# Substitutions in a nanobody against a Listeria AraC effector-binding domain

The nanobody covers a patch of β-strands and neighbouring loops on an AraC effector-binding domain-containing protein from Listeria. This surface mixes acidic side chains, hydrophobic residues and exposed backbone. All structures and binding changes described here are a computer model's predictions, not experimental observations.

Target sequence: MSLQSARLEEHEDLFLIGLAWQGTFTEARKGNILNVIKKMRSFLGEEFTELYGISIHNIEEGFTHYSAVLADHKPKTLPDELEWLEIPAHTYFVGKHEGKTNVEATYKEVAAEIKRRHYEPYMTANFPVFDPLPFKMEVFDLKHDINEESEFEIRIPVIQTITD

Starting nanobody: QLQLVESGGGLVQAGGSLRLSCTASGRSNDMGWFRQGPGKEREFVARIFRANGSTYYADSVKGRFTISRDNAKNTLYLQMNSLKSEDTAVYYCAAVRFSIGNDEKSYESWGKGTRVTVSS

The two are predicted to dock like this:
Amino acid sequence: MSLQSARLEEHEDLFLIGLAWQGTFTEARKGNILNVIKKMRSFLGEEFTELYGISIHNIEEGFTHYSAVLADHKPKTLPDELEWLEIPAHTYFVGKHEGKTNVEATYKEVAAEIKRRHYEPYMTANFPVFDPLPFKMEVFDLKHDINEESEFEIRIPVIQTITD
Amino acid sequence: QLQLVESGGGLVQAGGSLRLSCTASGRSNDMGWFRQGPGKEREFVARIFRANGSTYYADSVKGRFTISRDNAKNTLYLQMNSLKSEDTAVYYCAAVRFSIGNDEKSYESWGKGTRVTVSS
């Protein structure tokens, strides 16, 4: 991640339709997330240019993942496999994961930089938290293959900590 | 316009059990239970995540309460065991709006509530 590109942004409510997966870290490392992405891409027409990978670290030995696209409005019907998602307007720490680099190292840098800027990841006290960044949004360009070497934009919802 | 209707509340002696139900008018994402005791603010009780049915509980009810759901019936349940007088409250069913956060504003559709009174 280039710290020069890192910034804080205000984002409006996001509305998405996504394909859900939940499982262990071991299952994710076996490529199950790439299979979810591939399946989600099979639902999409050419008008979609971005894919949102949304990870919620709400279980102890794994996480919930959505492969999603932006939507204008909630559809009247939706295949059982797909979910309607709403992400509230919020302040986000925005960074970029450089392709062909270690993703875990990128997120360690992101977490450290959020703290250095006197912010903390947003989650309520009553939400399970099993990662220093419990909610991760990754934005991929659909004009390229999405794989382990892909670059993507990182968005982490944050709240300012107590100043002196 | 998701509609939620709670049932199953009542009067129960301390140490007893009740099962609450909440029927939804249609498909919902994550769902949860909140409660409001006399003179208190509404507080979180439990949440169930749609993706695989993972559950999360307030510390005050962990080990005593169990949230579950029946997708075929669009029905959410709260099994309440080992009830205490401090569990006396109106219990509300709610459907999640926002996927992050767990405060009241993260929920959009609310039932009217069902009253639970725990007598000593």

Residues are numbered sequentially along each chain, not by an antibody scheme. In the starting design, the binder's third complementarity-determining region (CDR3) runs along target Glu86, Ile87 and Pro88. Binder Phe44, Phe49 and Tyr56 meet the target loop carrying Asn126 and Phe127, while CDR2 reaches target Gln22. Each variant is made from the running best, initially this design, and compared with it.

## F98R

What happens when arginine replaces Phe98 in CDR3?

The substitution is predicted to destabilize the complex severely. Phe98 lies against target Glu86 and Pro88, whereas the variant cannot be placed reliably. A positive charge apparently cannot stand in for the ring, even beside an acidic residue.

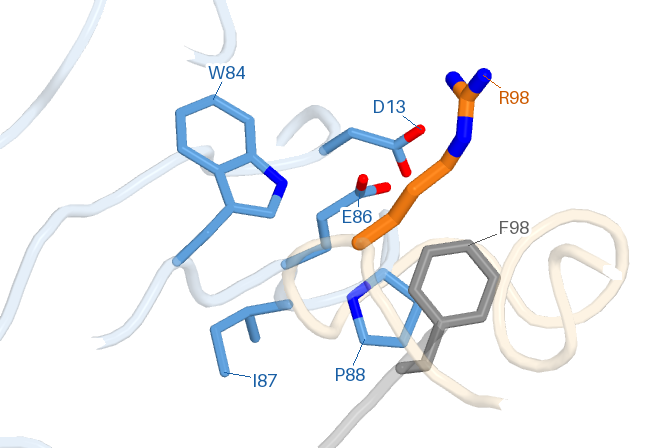
F98R laid onto the earlier design's pose near target Asp13, Glu86 and Pro88, with the old side chain gray, the new one orange and target residues blue. In every panel, a dashed line is a polar contact in that particular model; the description keeps to bonds found in a majority of the models.

## G101E

How does glutamate fare in place of CDR3's Gly101?

The variant is a far poorer predicted binder. Gly101 only grazes target Thr124 and Phe127, and no dependable pose emerges with glutamate. The loop may need glycine's small size or backbone freedom.

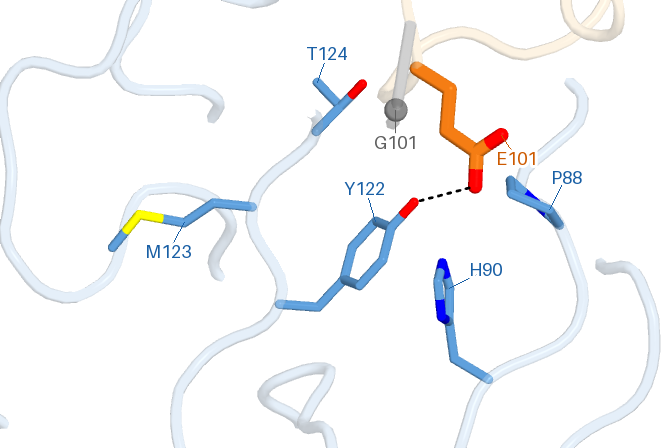
G101E beside target Pro88, His90, Tyr122 and Thr124.

## D103L

What follows from exchanging binder Asp103 for the hydrophobic leucine?

By the score, the result is greatly inferior. Asp103 has only marginal contact with target Tyr122 and Thr124, and the variant's placement is uncertain. The contacts do not explain so large a loss.

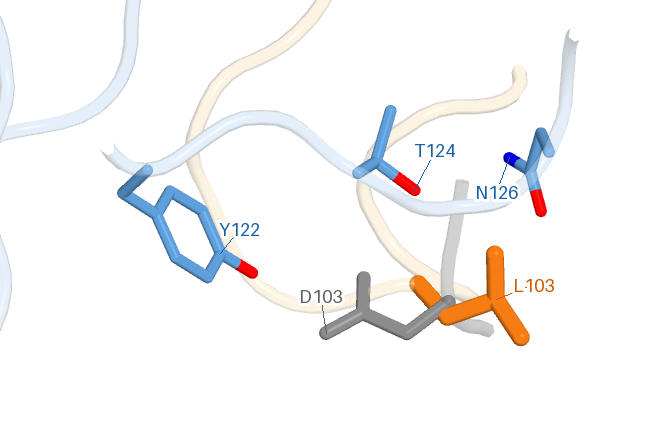
D103L with target Tyr122, Thr124 and Asn126.

## R50N

What does asparagine do in place of Arg50 in CDR2?

It makes a much poorer predicted binder, with no trustworthy pose. Arg50 merely brushes target Asp80, Leu82 and Glu83, but its charge may attract this acidic stretch without close contact.

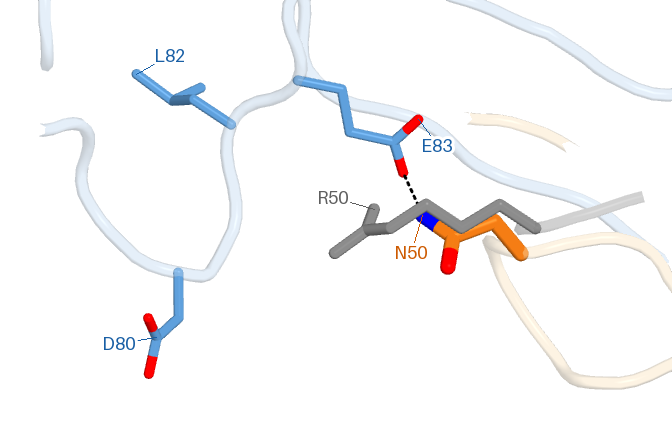
R50N near target Asp80, Leu82 and Glu83.

## I100F

How does an aromatic ring compare with the binder's branched Ile100?

Phenylalanine is inferior by the score. Ile100 nestles against target Ile87, Pro88 and Phe135, while the variant's binding geometry is unresolved. Both side chains are hydrophobic, so shape probably matters here.

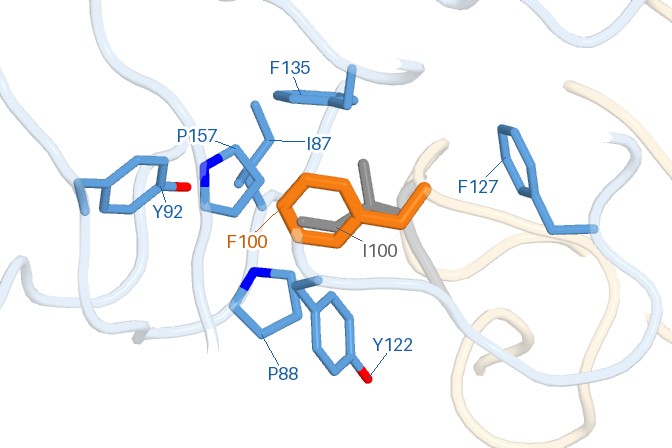
I100F among target Ile87, Pro88, Tyr122 and Phe135.

## F49S

What if binder Phe49 becomes a small, polar serine?

This is predicted to destabilize the complex greatly. Phe49 rests on target Phe127, and the serine variant finds no convincing placement. Loss of the contact between rings is a likely cause.

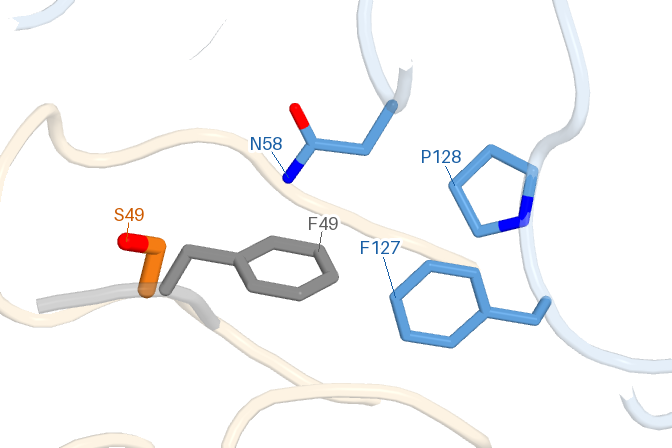
F49S laid onto the earlier design's pose, with target Asn58, Phe127 and Pro128.

## R50H

How does histidine serve at binder position 50?

The variant is far inferior by the score. Arginine's light contact with target Asp80, Leu82 and Glu83 gives way to an uncertain pose. Like asparagine, histidine is shorter and largely uncharged, which suggests that reach or positive charge counts here.

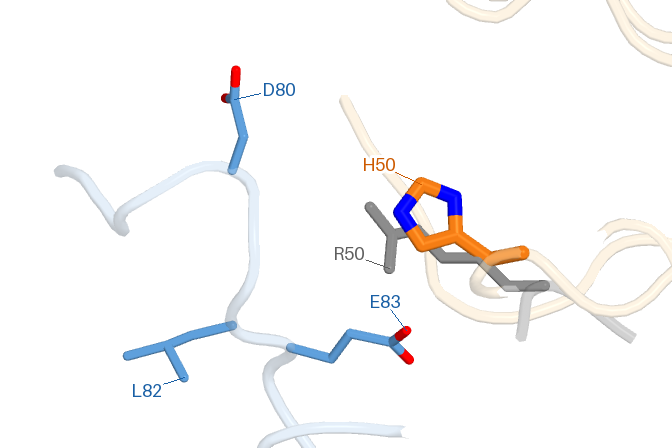
R50H near target Asp80, Leu82 and Glu83.

## R47W

What is the effect of tryptophan replacing Arg47, at the edge of CDR2?

The nanobody becomes a far poorer predicted binder. Arg47 lies against target Phe127, and the variant cannot be positioned with confidence. The broad, rigid ring may fit less easily than arginine's flexible chain.

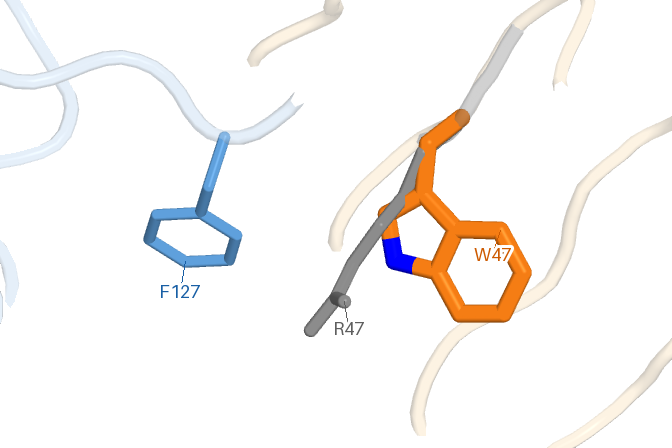
R47W laid onto the earlier design's pose beside target Phe127.

## S99I

What comes of changing CDR3's Ser99 to isoleucine?

The substitution is predicted to stabilize the complex greatly, and this variant becomes the running best. Ser99 forms a backbone-to-backbone hydrogen bond with target Glu86. Ile99 keeps that bond and adds side-chain packing against target Tyr66, Leu85 and Ile87. The gain probably comes from burying hydrophobic surface that serine is too small and polar to cover.

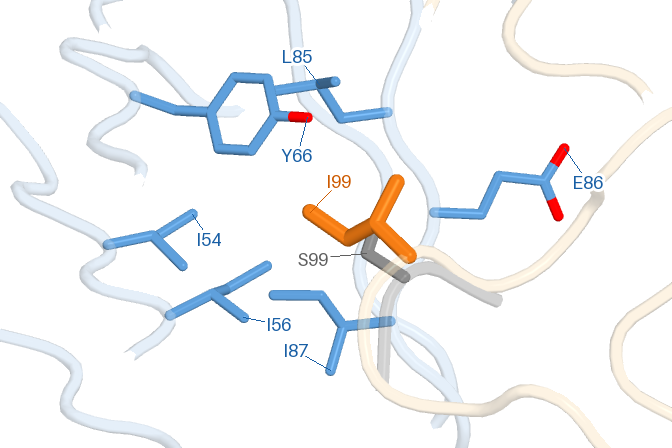
S99I among target Ile54, Ile56, Tyr66, Leu85, Glu86 and Ile87.

## A51S

With Ile99 carried forward, what does adding a hydroxyl to binder Ala51 do?

Predicted binding is essentially unchanged, and alanine stays. The backbone of Ala51 hydrogen-bonds to target Glu83, whereas Ser51 only skims target Ala20 and Glu83. Binder Tyr56 gains hydrogen bonds to the backbone of target Asn126 and Phe127, perhaps offsetting the loss.

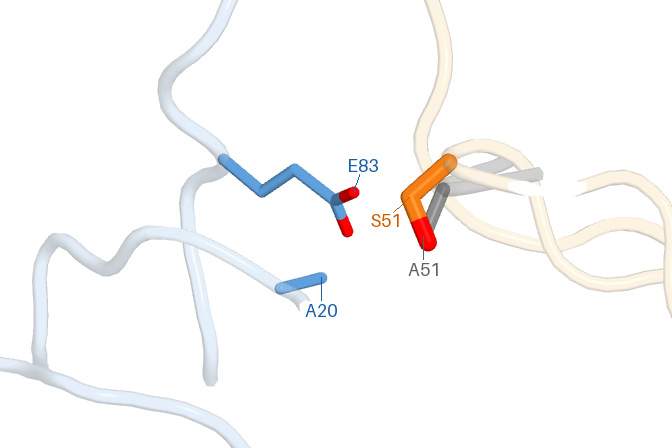
A51S beside target Ala20 and Glu83.

## R47N

How does the shorter, neutral asparagine compare with binder Arg47?

It is inferior by the score. In the running best, Arg47 has only glancing contact with target Phe127. Asn47 makes no lasting contact, although binder Phe49 gains packing against target Asn58. These small shifts do not readily explain the decline.

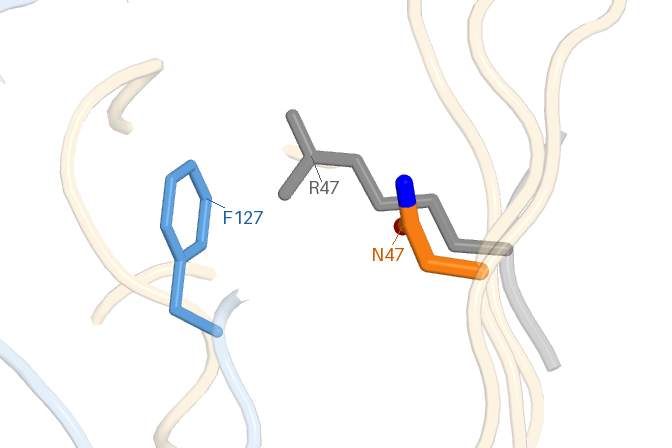
R47N with target Phe127.

## F49W

What happens when binder Phe49 grows into tryptophan?

The variant is a better predicted binder and becomes the running best. Phenylalanine covers target Phe127, while tryptophan also reaches Pro128. Together with the serine result, this suggests that the target loop favors a broad aromatic partner.

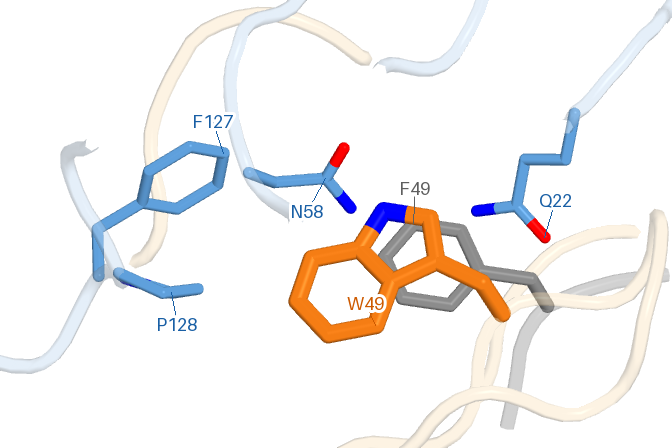
F49W with target Gln22, Asn58, Phe127 and Pro128.

## F98Y

With Trp49 and Ile99 in place, how does tyrosine fare at binder position 98?

The two designs are about level by the score, so Phe98 remains. Either ring sits against target Asp13, Glu86, Ile87 and Pro88, and tyrosine adds a hydrogen bond to Asp13. That bond may only repay the cost of displacing water. Given the arginine result, the ring seems to be what matters.

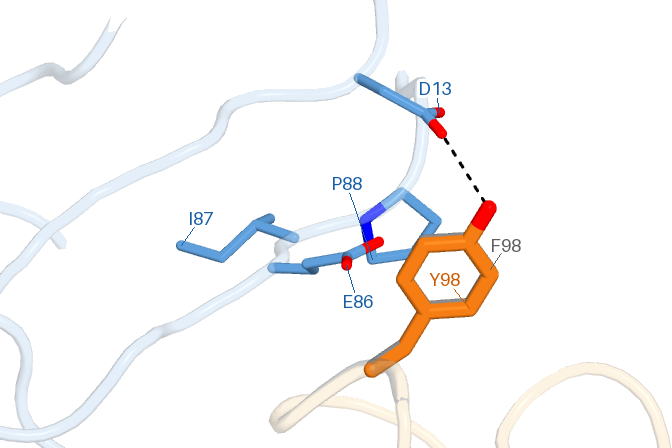
F98Y with target Asp13, Glu86, Ile87 and Pro88.

## R47W alongside Trp49 and Ile99

What does tryptophan at binder position 47 do in this changed setting?

It is predicted to destabilize the complex. Trp47 packs against target Phe127, which arginine scarcely reaches, and binder Ile99 and Asn102 gain contact with target Phe135 and Ala125, respectively. However, binder Trp49, Tyr56 and Ile99 lose their respective packing against target Pro128, Asn126 and Leu85. The bulky ring may make its own contact at the expense of others.

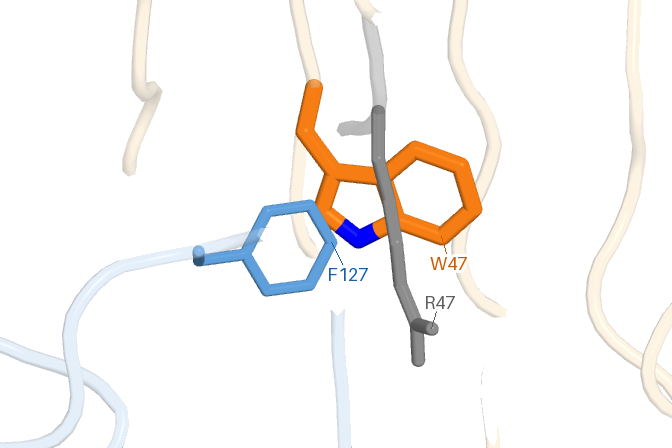
R47W beside target Phe127.

## R97H

What results when histidine replaces Arg97 in CDR3?

A poorer predicted binder results. Arginine's salt bridges with target Asp13 and Glu86 shrink to a hydrogen bond with Glu86. Elsewhere, binder Asn29 trades its bond to the backbone of target Trp84 for one to Glu83, binder Arg27 loses its bond to the backbone of target Pro79, and binder Ile100 leaves target Tyr122. The lost charge pairing is the likeliest cause.

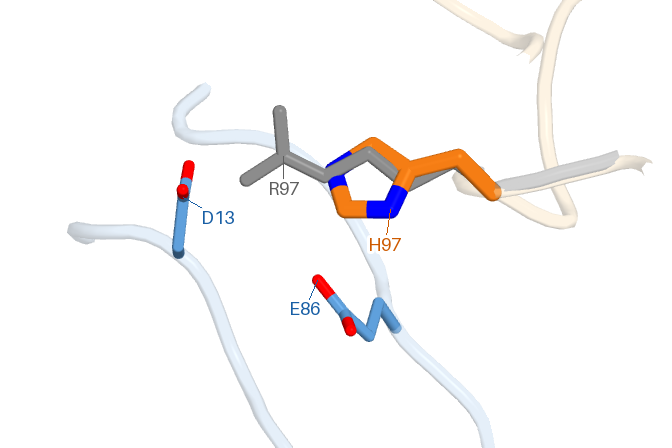
R97H with target Asp13 and Glu86.

## N52G

What if Asn52 in CDR2 gives up its side chain?

The glycine variant is superior by the score and becomes the running best. Asn52 packs against target Gln22 and hydrogen-bonds to it through both backbone and side chain, whereas Gly52 hardly meets it. New hydrogen bonds join the backbone of binder Ala51 to target Gln22, binder Ser54 to target Asn58, and the backbone of binder Asn102 to target Thr124.

Binder Asn29, Trp49 and Asn102 lose their respective contacts with target Trp84, Pro128 and Phe127. Glycine may let the loop settle more comfortably, though the contacts alone do not establish why the balance is favorable.

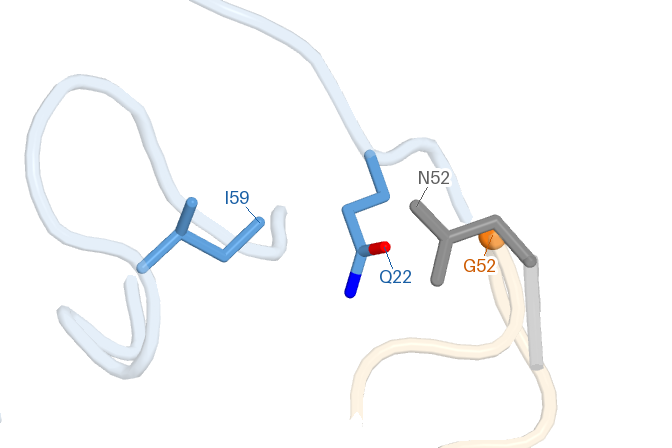
N52G near target Gln22 and Ile59.

## S99I, F49W and N52G together

The best design in the series carries these three substitutions. It is a far better predicted binder than the start, and its interface is modelled with confidence.

Final nanobody: QLQLVESGGGLVQAGGSLRLSCTASGRSNDMGWFRQGPGKEREFVARIWRAGGSTYYADSVKGRFTISRDNAKNTLYLQMNSLKSEDTAVYYCAAVRFIIGNDEKSYESWGKGTRVTVSS

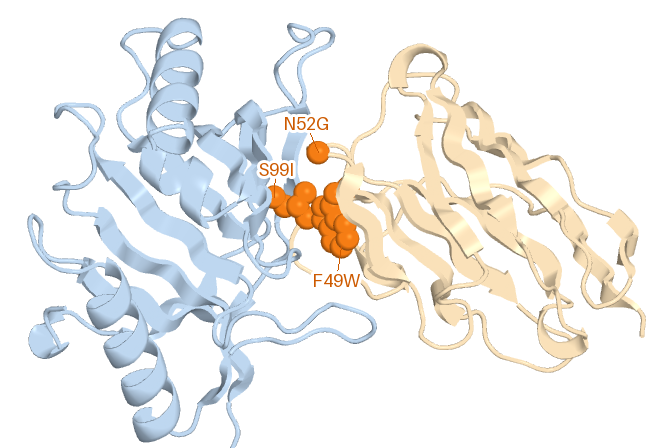
The whole final complex, with the target pale blue, the binder pale orange and the S99I, F49W and N52G sites as orange spheres.

## What this target wants from a binder

The predictions favor a CDR3 that pairs its backbone with target Glu86 and presents a hydrophobic side chain at position 99. In the final model, Ile99 contacts target Ile54, Ile56, Tyr66, Leu85 and Ile87. Around it, the preferred binder residues are arginine at 97 for target Asp13 and Glu86, phenylalanine or tyrosine at 98, and isoleucine at 100.

In and around CDR2, the predictions favor a large aromatic at 49 against target Phe127, arginines at 47 and 50, and glycine over asparagine at 52.

They disfavor replacing the binder's rings with serine at 49 or arginine at 98, adding bulk at 47 or 100, and removing the positive charge at 47, 50 or 97. Sparse contact is no assurance that a position is free to change: every substitution tried at binder Arg50, Gly101 and Asp103 carries a large predicted cost.